The target is the Gnk2-homologous domain of Arabidopsis thaliana cysteine-rich repeat secretory protein 1.

Target sequence: TYLLSYCYTSGNYTPNSSYKSNLDTLISVLDSQSSNKGFYSYASGSSPTTTVYGSYLCRGDISSSTCETCISRASKNVFIWCPVQKEAIIWYEECFLRYSSRKI

Starting nanobody, numbered sequentially rather than by an antibody scheme: EVQLLESGGGEVQPGGSLRLSCAASGFTISDYAMSWYRQAPGKQREWVSVINWSGTTNYAESVKGRFTISRDNAKNTLYLQMSSLRAEDTAVYYCAKAPPGIVSERPRYYDYWGQGTLVTVKP

Predicted starting complex, target first:
Amino acid sequence: TYLLSYCYTSGNYTPNSSYKSNLDTLISVLDSQSSNKGFYSYASGSSPTTTVYGSYLCRGDISSSTCETCISRASKNVFIWCPVQKEAIIWYEECFLRYSSRKI
Amino acid sequence: EVQLLESGGGEVQPGGSLRLSCAASGFTISDYAMSWYRQAPGKQREWVSVINWSGTTNYAESVKGRFTISRDNAKNTLYLQMSSLRAEDTAVYYCAKAPPGIVSERPRYYDYWGQGTLVTVKP
Repeated sequence: TYLLSYCYTSGNYTPNSSYKSNLDTLISVLDSQSSNKGFYSYASGSSPTTTVYGSYLCRGDISSSTCETCISRASKNVFIWCPVQKEAIIWYEECFLRYSSRKI
Repeated sequence: EVQLLESGGGEVQPGGSLRLSCAASGFTISDYAMSWYRQAPGKQREWVSVINWSGTTNYAESVKGRFTISRDNAKNTLYLQMSSLRAEDTAVYYCAKAPPGIVSERPRYYDYWGQGTLVTVKP
């Protein structure tokens, strides 16, 4: 069940940038881990100015399949709501997913 | 002072159209996510549509394809174009403003609300 998104307004990335490419990789990695882990963090990129940091956390009282479903939705919907922001958080009752240009 | 004032409600036949307006003051409408909600007699308040600062929109399934949310930044006004109206669309319609950076389909995440405008779809 969707609660909210917070799209930070202090900085945007360009859609065809290395930052966006690293962000896409980050989200793919987080999504791939959700079938096995209730939390995971990852950093995508090799340059200080284009590295993207992210994590997700599922509630401890839900099944792994519920966690996987929640993170899959979060991975898609974070870009629907926050299409260009360098930092965003999306919350559901079951999980949240976050990414940032700063180490988190 | 933040204020939101809805207008444009009225009576309409099934299949008809109405355009609702929400005039905003005290803030710049294009800097925030804005939503329409509705509440029918005896029912809980229901989210209808949202538009965020980037122009991204979403709609409740019950209105998708029939309602269009938009804004006019020069007039600082939010709109809801309603078409193909049905009896179940009868409700008081409210506009709502979210805090900076927040977009949500849940009413508790909206910090300011209008007074509402009544839409009645008669058989």

Every structure and binding outcome here comes from prediction, and nothing has been measured.

What does N58A+Y109F do, shortening a side chain in the nanobody's CDR2 and removing a hydroxyl in its CDR3?

Result: Predicted binding holds level, so the starting design remains the parent. Position 58 still rests against target W81, and the ring at 109 against target L4, suggesting that neither the amide nor the hydroxyl is essential.

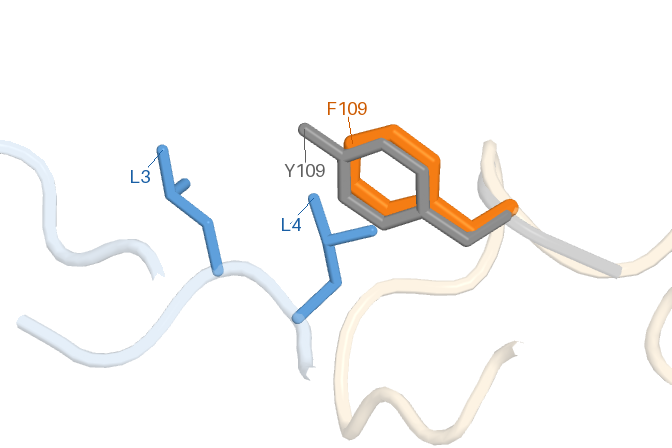
Y109F is shown beside target L3 and L4, with the old side chain gray, the new one orange and target residues blue. Only one of the repeated predictions is pictured each time, with dashes for its possible hydrogen bonds; the discussion ignores those that don't recur across predictions.

What if the CDR2 swap falls at 56 instead, in T56N+Y109F?

Result: This mutant outperforms in silico and becomes the parent. T56 lies against target I80, whereas N56 brushes target I80, W81 and P83; F109 keeps its contact with target L4. The longer, polar asparagine may suit this helix end, but neither swap is tested alone.

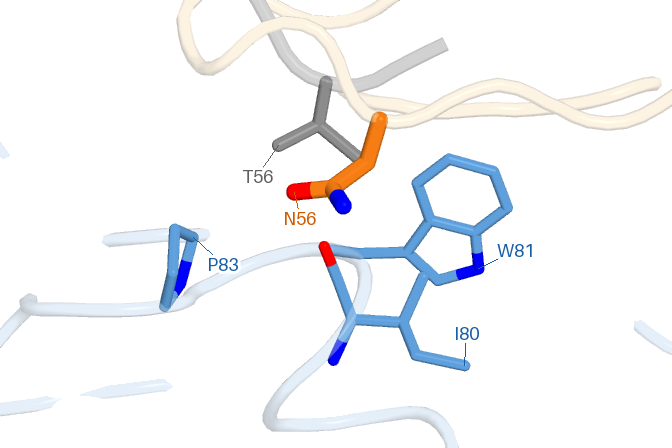
T56N is shown with target I80, W81 and P83.

How does V103N fare in CDR3?

Result: It is predicted to diminish binding and is dropped. N103 retains the backbone hydrogen bonds to target Y2 and S5, still touches target W81, and even adds a bond to Y2. However, binder V50 and N52 lose their hold on W81, which may outweigh both that bond and a new contact between binder S54 and target P83.

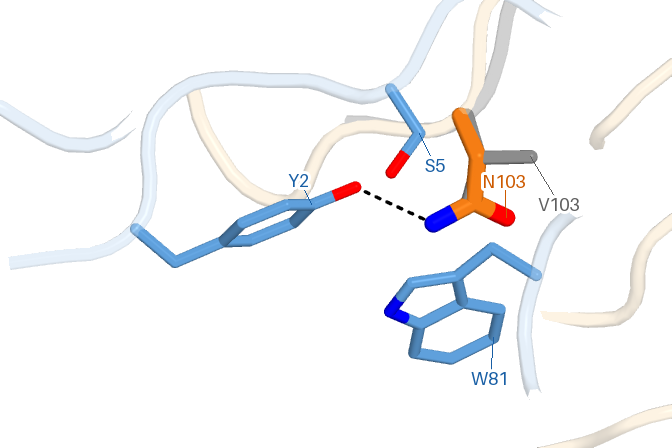
V103N appears among target Y2, S5 and W81.

What about N58L+P100W, placing hydrophobic side chains in both loops?

Result: The mutant underperforms badly in silico, and the parent stays. In the parent, N58 meets target W81 and P100 grazes target Y6. The mutant cannot be placed reliably, so there are no new contacts to explain the loss.

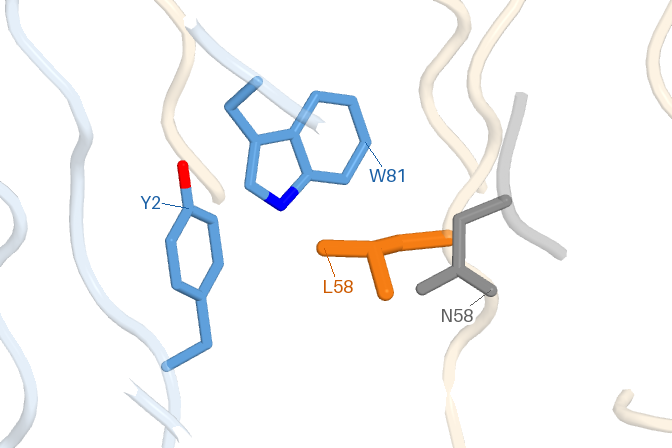
N58L is shown near target Y2 and W81.

What happens when I102V trims one carbon from CDR3?

Result: The swap is predicted to boost binding slightly and is kept. Valine sits against target Y6 as isoleucine does, while binder N56 settles onto target W81. Perhaps the smaller side chain permits a subtle adjustment in fit.

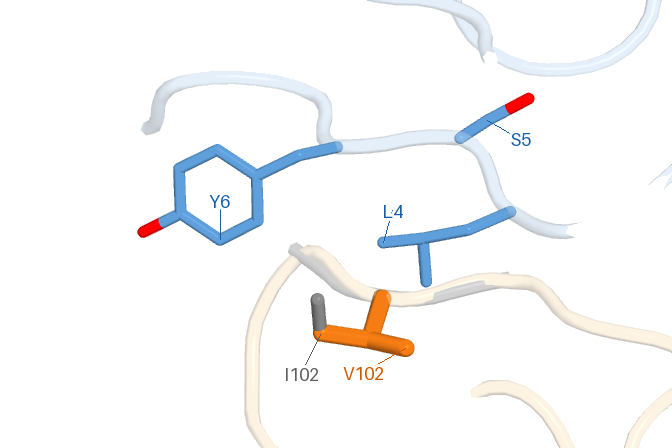
I102V appears alongside target L4, S5 and Y6.

How does CDR3 respond to two new aromatic residues, P100W+E105Y?

Result: Predicted binding falls sharply, and both swaps are discarded. The parent's E105 lies against target Y2, with P100 just reaching target Y6, but the mutant has no dependable pose. Both mutants containing P100W fare poorly, casting suspicion on its bulk without isolating it.

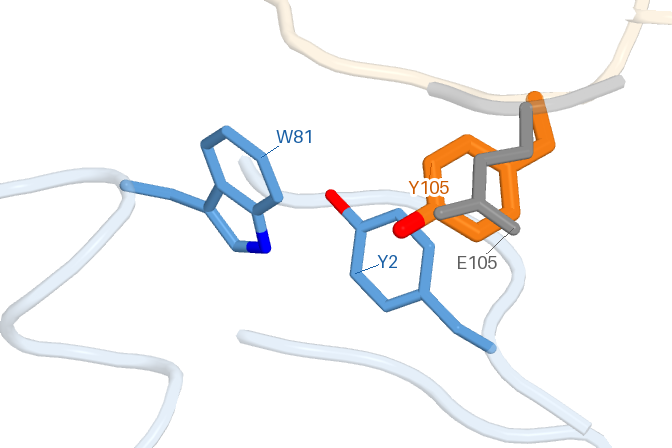
E105Y is shown with target Y2 and W81.

What follows from removing two polar groups in CDR2 with N52V+S54G?

Result: This pair underperforms in silico and is set aside. V52 still touches target W81, but its side chain cannot make asparagine's hydrogen bond to that residue's backbone. G54 loses a light touch on target P83, and binder W53 shifts from target C7 to V84 and Q85. The missing bond may help position the loop, though glycine's flexibility could also matter.

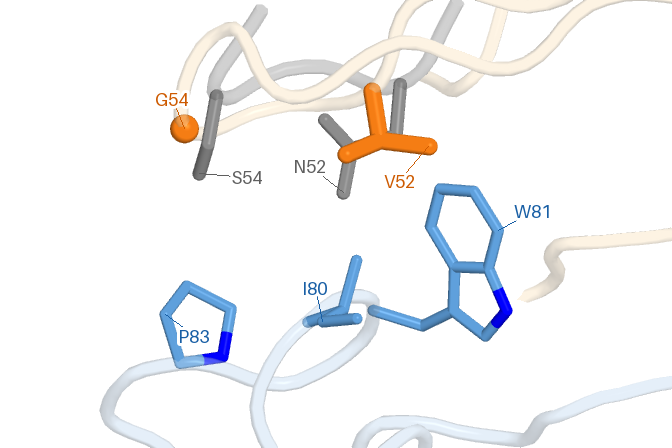
N52V+S54G is shown beside target I80, W81 and P83.

Where does N58G+P100R lead, with glycine in CDR2 and a positive charge in CDR3?

Result: Predicted binding is about the same, so the parent stands. R100 reaches target T9, replacing proline's faint contact with target Y6. Meanwhile G58 only skims target W81, and binder N56 loses its contact there and its hydrogen bond to the target I80 backbone. Gains and losses may cancel.

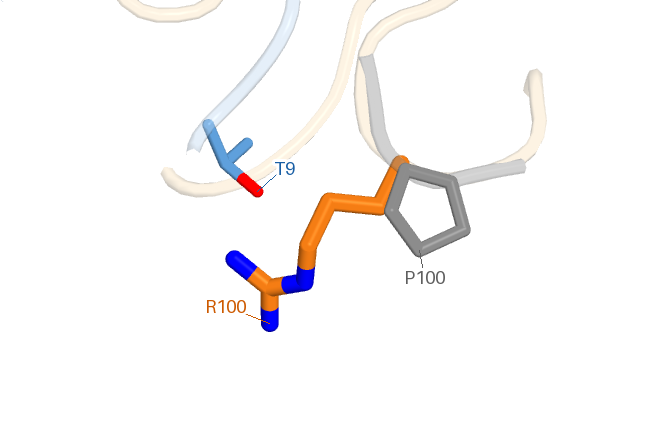
P100R is shown with target T9.

What is the effect of S104Y, a larger hydroxyl-bearing residue in CDR3?

Result: It is predicted to diminish binding greatly and is not kept. Serine hydrogen-bonds to the backbone of target L3 and nestles against L4, while tyrosine yields no trustworthy placement. A ring probably cannot fit so close to the strand or put its hydroxyl in the same spot.

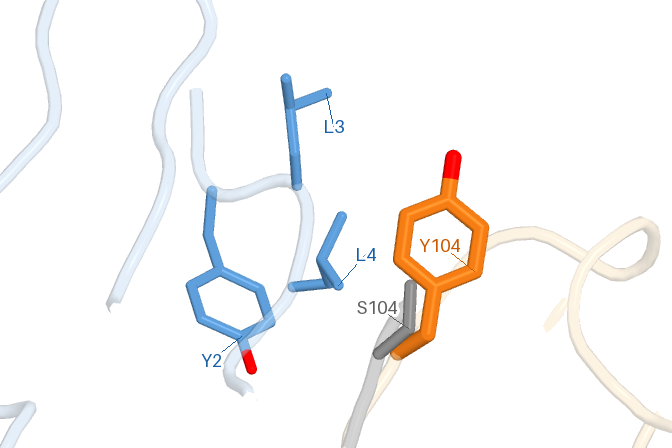
S104Y appears beside target Y2, L3 and L4.

What about a branched residue in CDR2 and a lysine in CDR3, S54T+P100K?

Result: The mutant underperforms in silico, leaving the parent in place. T54 presses more fully on target P83 than serine does, and K100 reaches target T9, but binder N56 loses its bond to the target I80 backbone. Added contact need not mean a better fit.

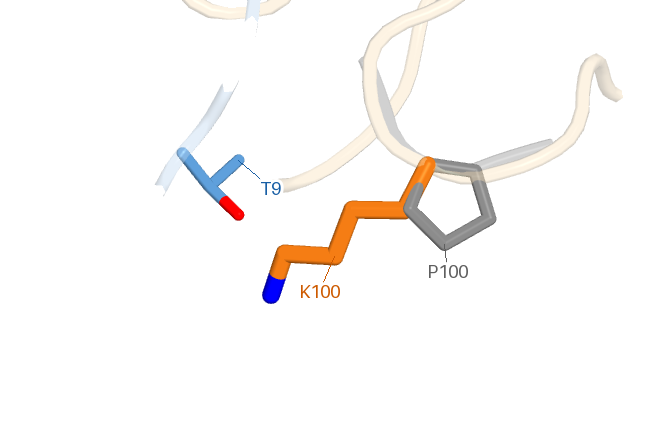
P100K is shown with target T9.

What comes of rearranging the charges in CDR3 with P100R+R108E?

Result: The pair is predicted to boost binding and makes the new parent. R100 again meets target T9, while E108 gives up arginine's marginal contact with target L3. Since the earlier P100R mutant only ties, R108E may contribute, though the contacts do not show how.

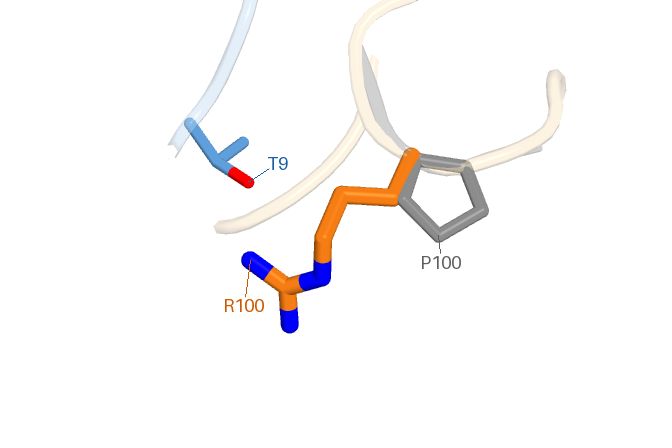
P100R appears next to target T9.

What happens with S54G+R100P, which restores the proline and strips a side chain from CDR2?

Result: It underperforms in silico, so S54 and R100 stay. Position 100 trades target T9 for a glancing touch on target Y6, and position 54 lets go of target P83. Either loss could be responsible.

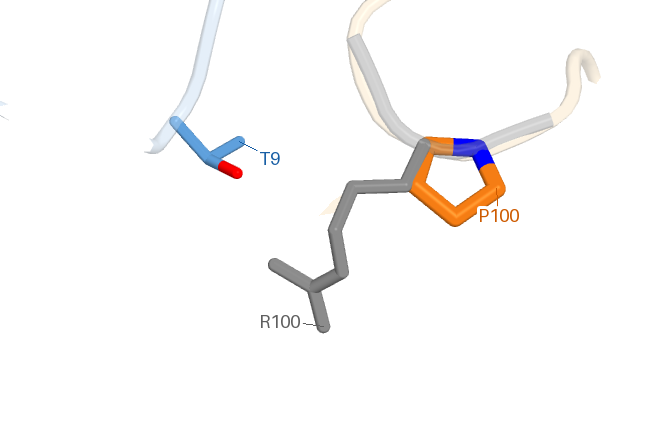
R100P is shown with target T9.

And what does N58G do on its own?

Result: Predicted binding hardly moves, and the parent keeps N58. Glycine has less contact with target W81, and binder N56 no longer lies against target I80. As with alanine earlier, the side chain at 58 appears dispensable.

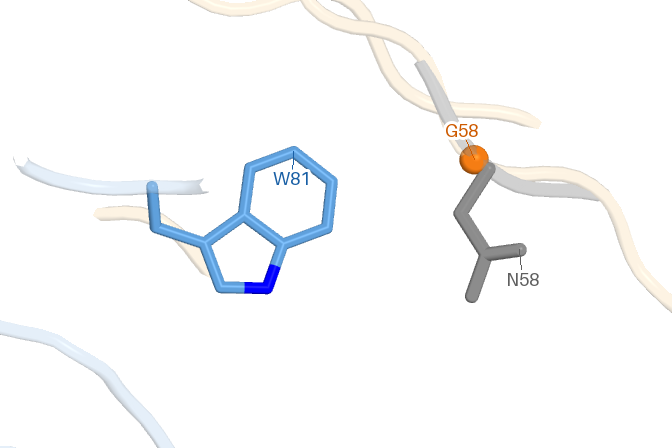
N58G is shown beside target W81.

How does G101I, adding a branched side chain to CDR3, turn out?

Result: The mutant underperforms by a wide margin in silico and is dropped. G101 forms a backbone-to-backbone hydrogen bond with target C7, whereas the mutant finds no reliable binding arrangement. Glycine likely allows a close approach or backbone shape that isoleucine cannot.

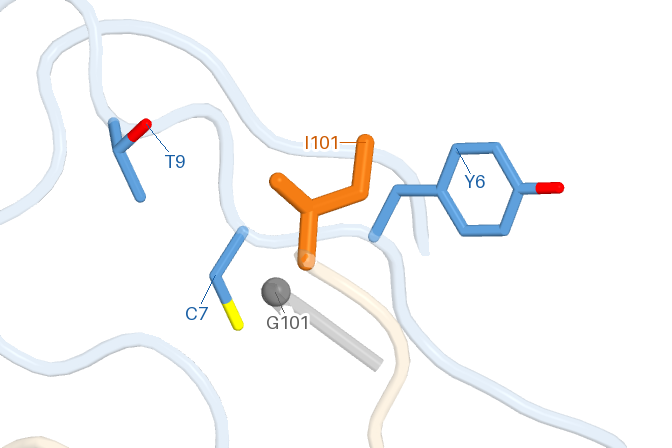
G101I appears among target Y6, C7 and T9.

What does removing a CDR2 hydroxyl with S54A do?

Result: The swap is predicted to boost binding and is carried forward. Alanine, like serine, only grazes target P83, so the contacts leave the gain unexplained. A small nonpolar group may suit this spot better than glycine or threonine, although those appear only alongside other swaps.

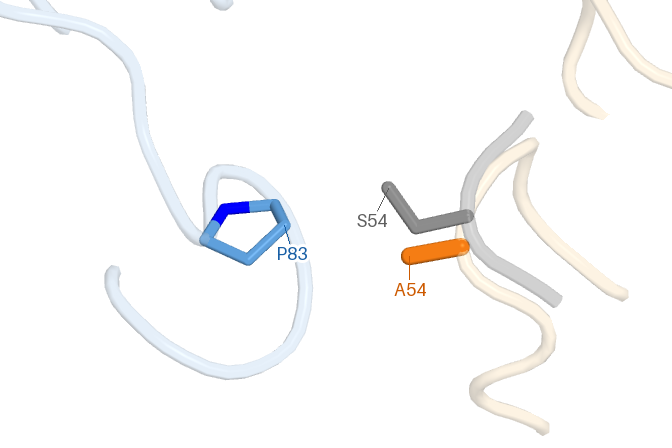
S54A is shown with target P83.

The best design overall carries S54A+T56N+P100R+I102V+R108E+Y109F and far outperforms the start in silico, with a confidently predicted interface.

Final sequence: EVQLLESGGGEVQPGGSLRLSCAASGFTISDYAMSWYRQAPGKQREWVSVINWAGNTNYAESVKGRFTISRDNAKNTLYLQMSSLRAEDTAVYYCAKAPRGVVSERPEFYDYWGQGTLVTVKP

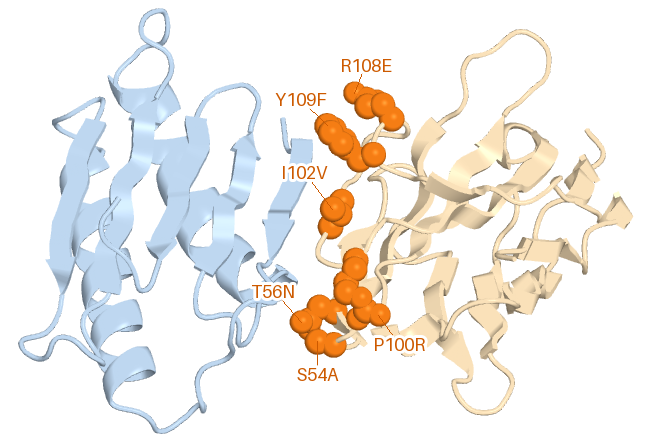
The final complex shows the target in pale blue and the binder in pale orange, with side chains that differ from the start as orange spheres.

So what does this target want from a binder? The predictions favor a CDR3 that follows the target's L3 to C7 strand, hydrogen-bonded through binder G101, V103 and S104. That suggests glycine at 101, compact hydrophobic residues at 102 and 103, and a small hydroxyl at 104. Around them, binder F109 covers target L4, E105 meets target Y2, and R106 forms a salt bridge with target E93. Binder R100, reaching target T9, is favored together with E108.

In CDR2, the predictions favor surrounding target W81, with binder asparagines at 52 and 56 bonding to the backbone at the helix end, and alanine at 54; position 58 tolerates smaller residues. They disfavor bulk at binder 101 or 104 and a polar amide at 103. Less certainly, because these come only from paired swaps, they also disfavor tryptophan at 100, glycine at 54 and loss of the amide at 52.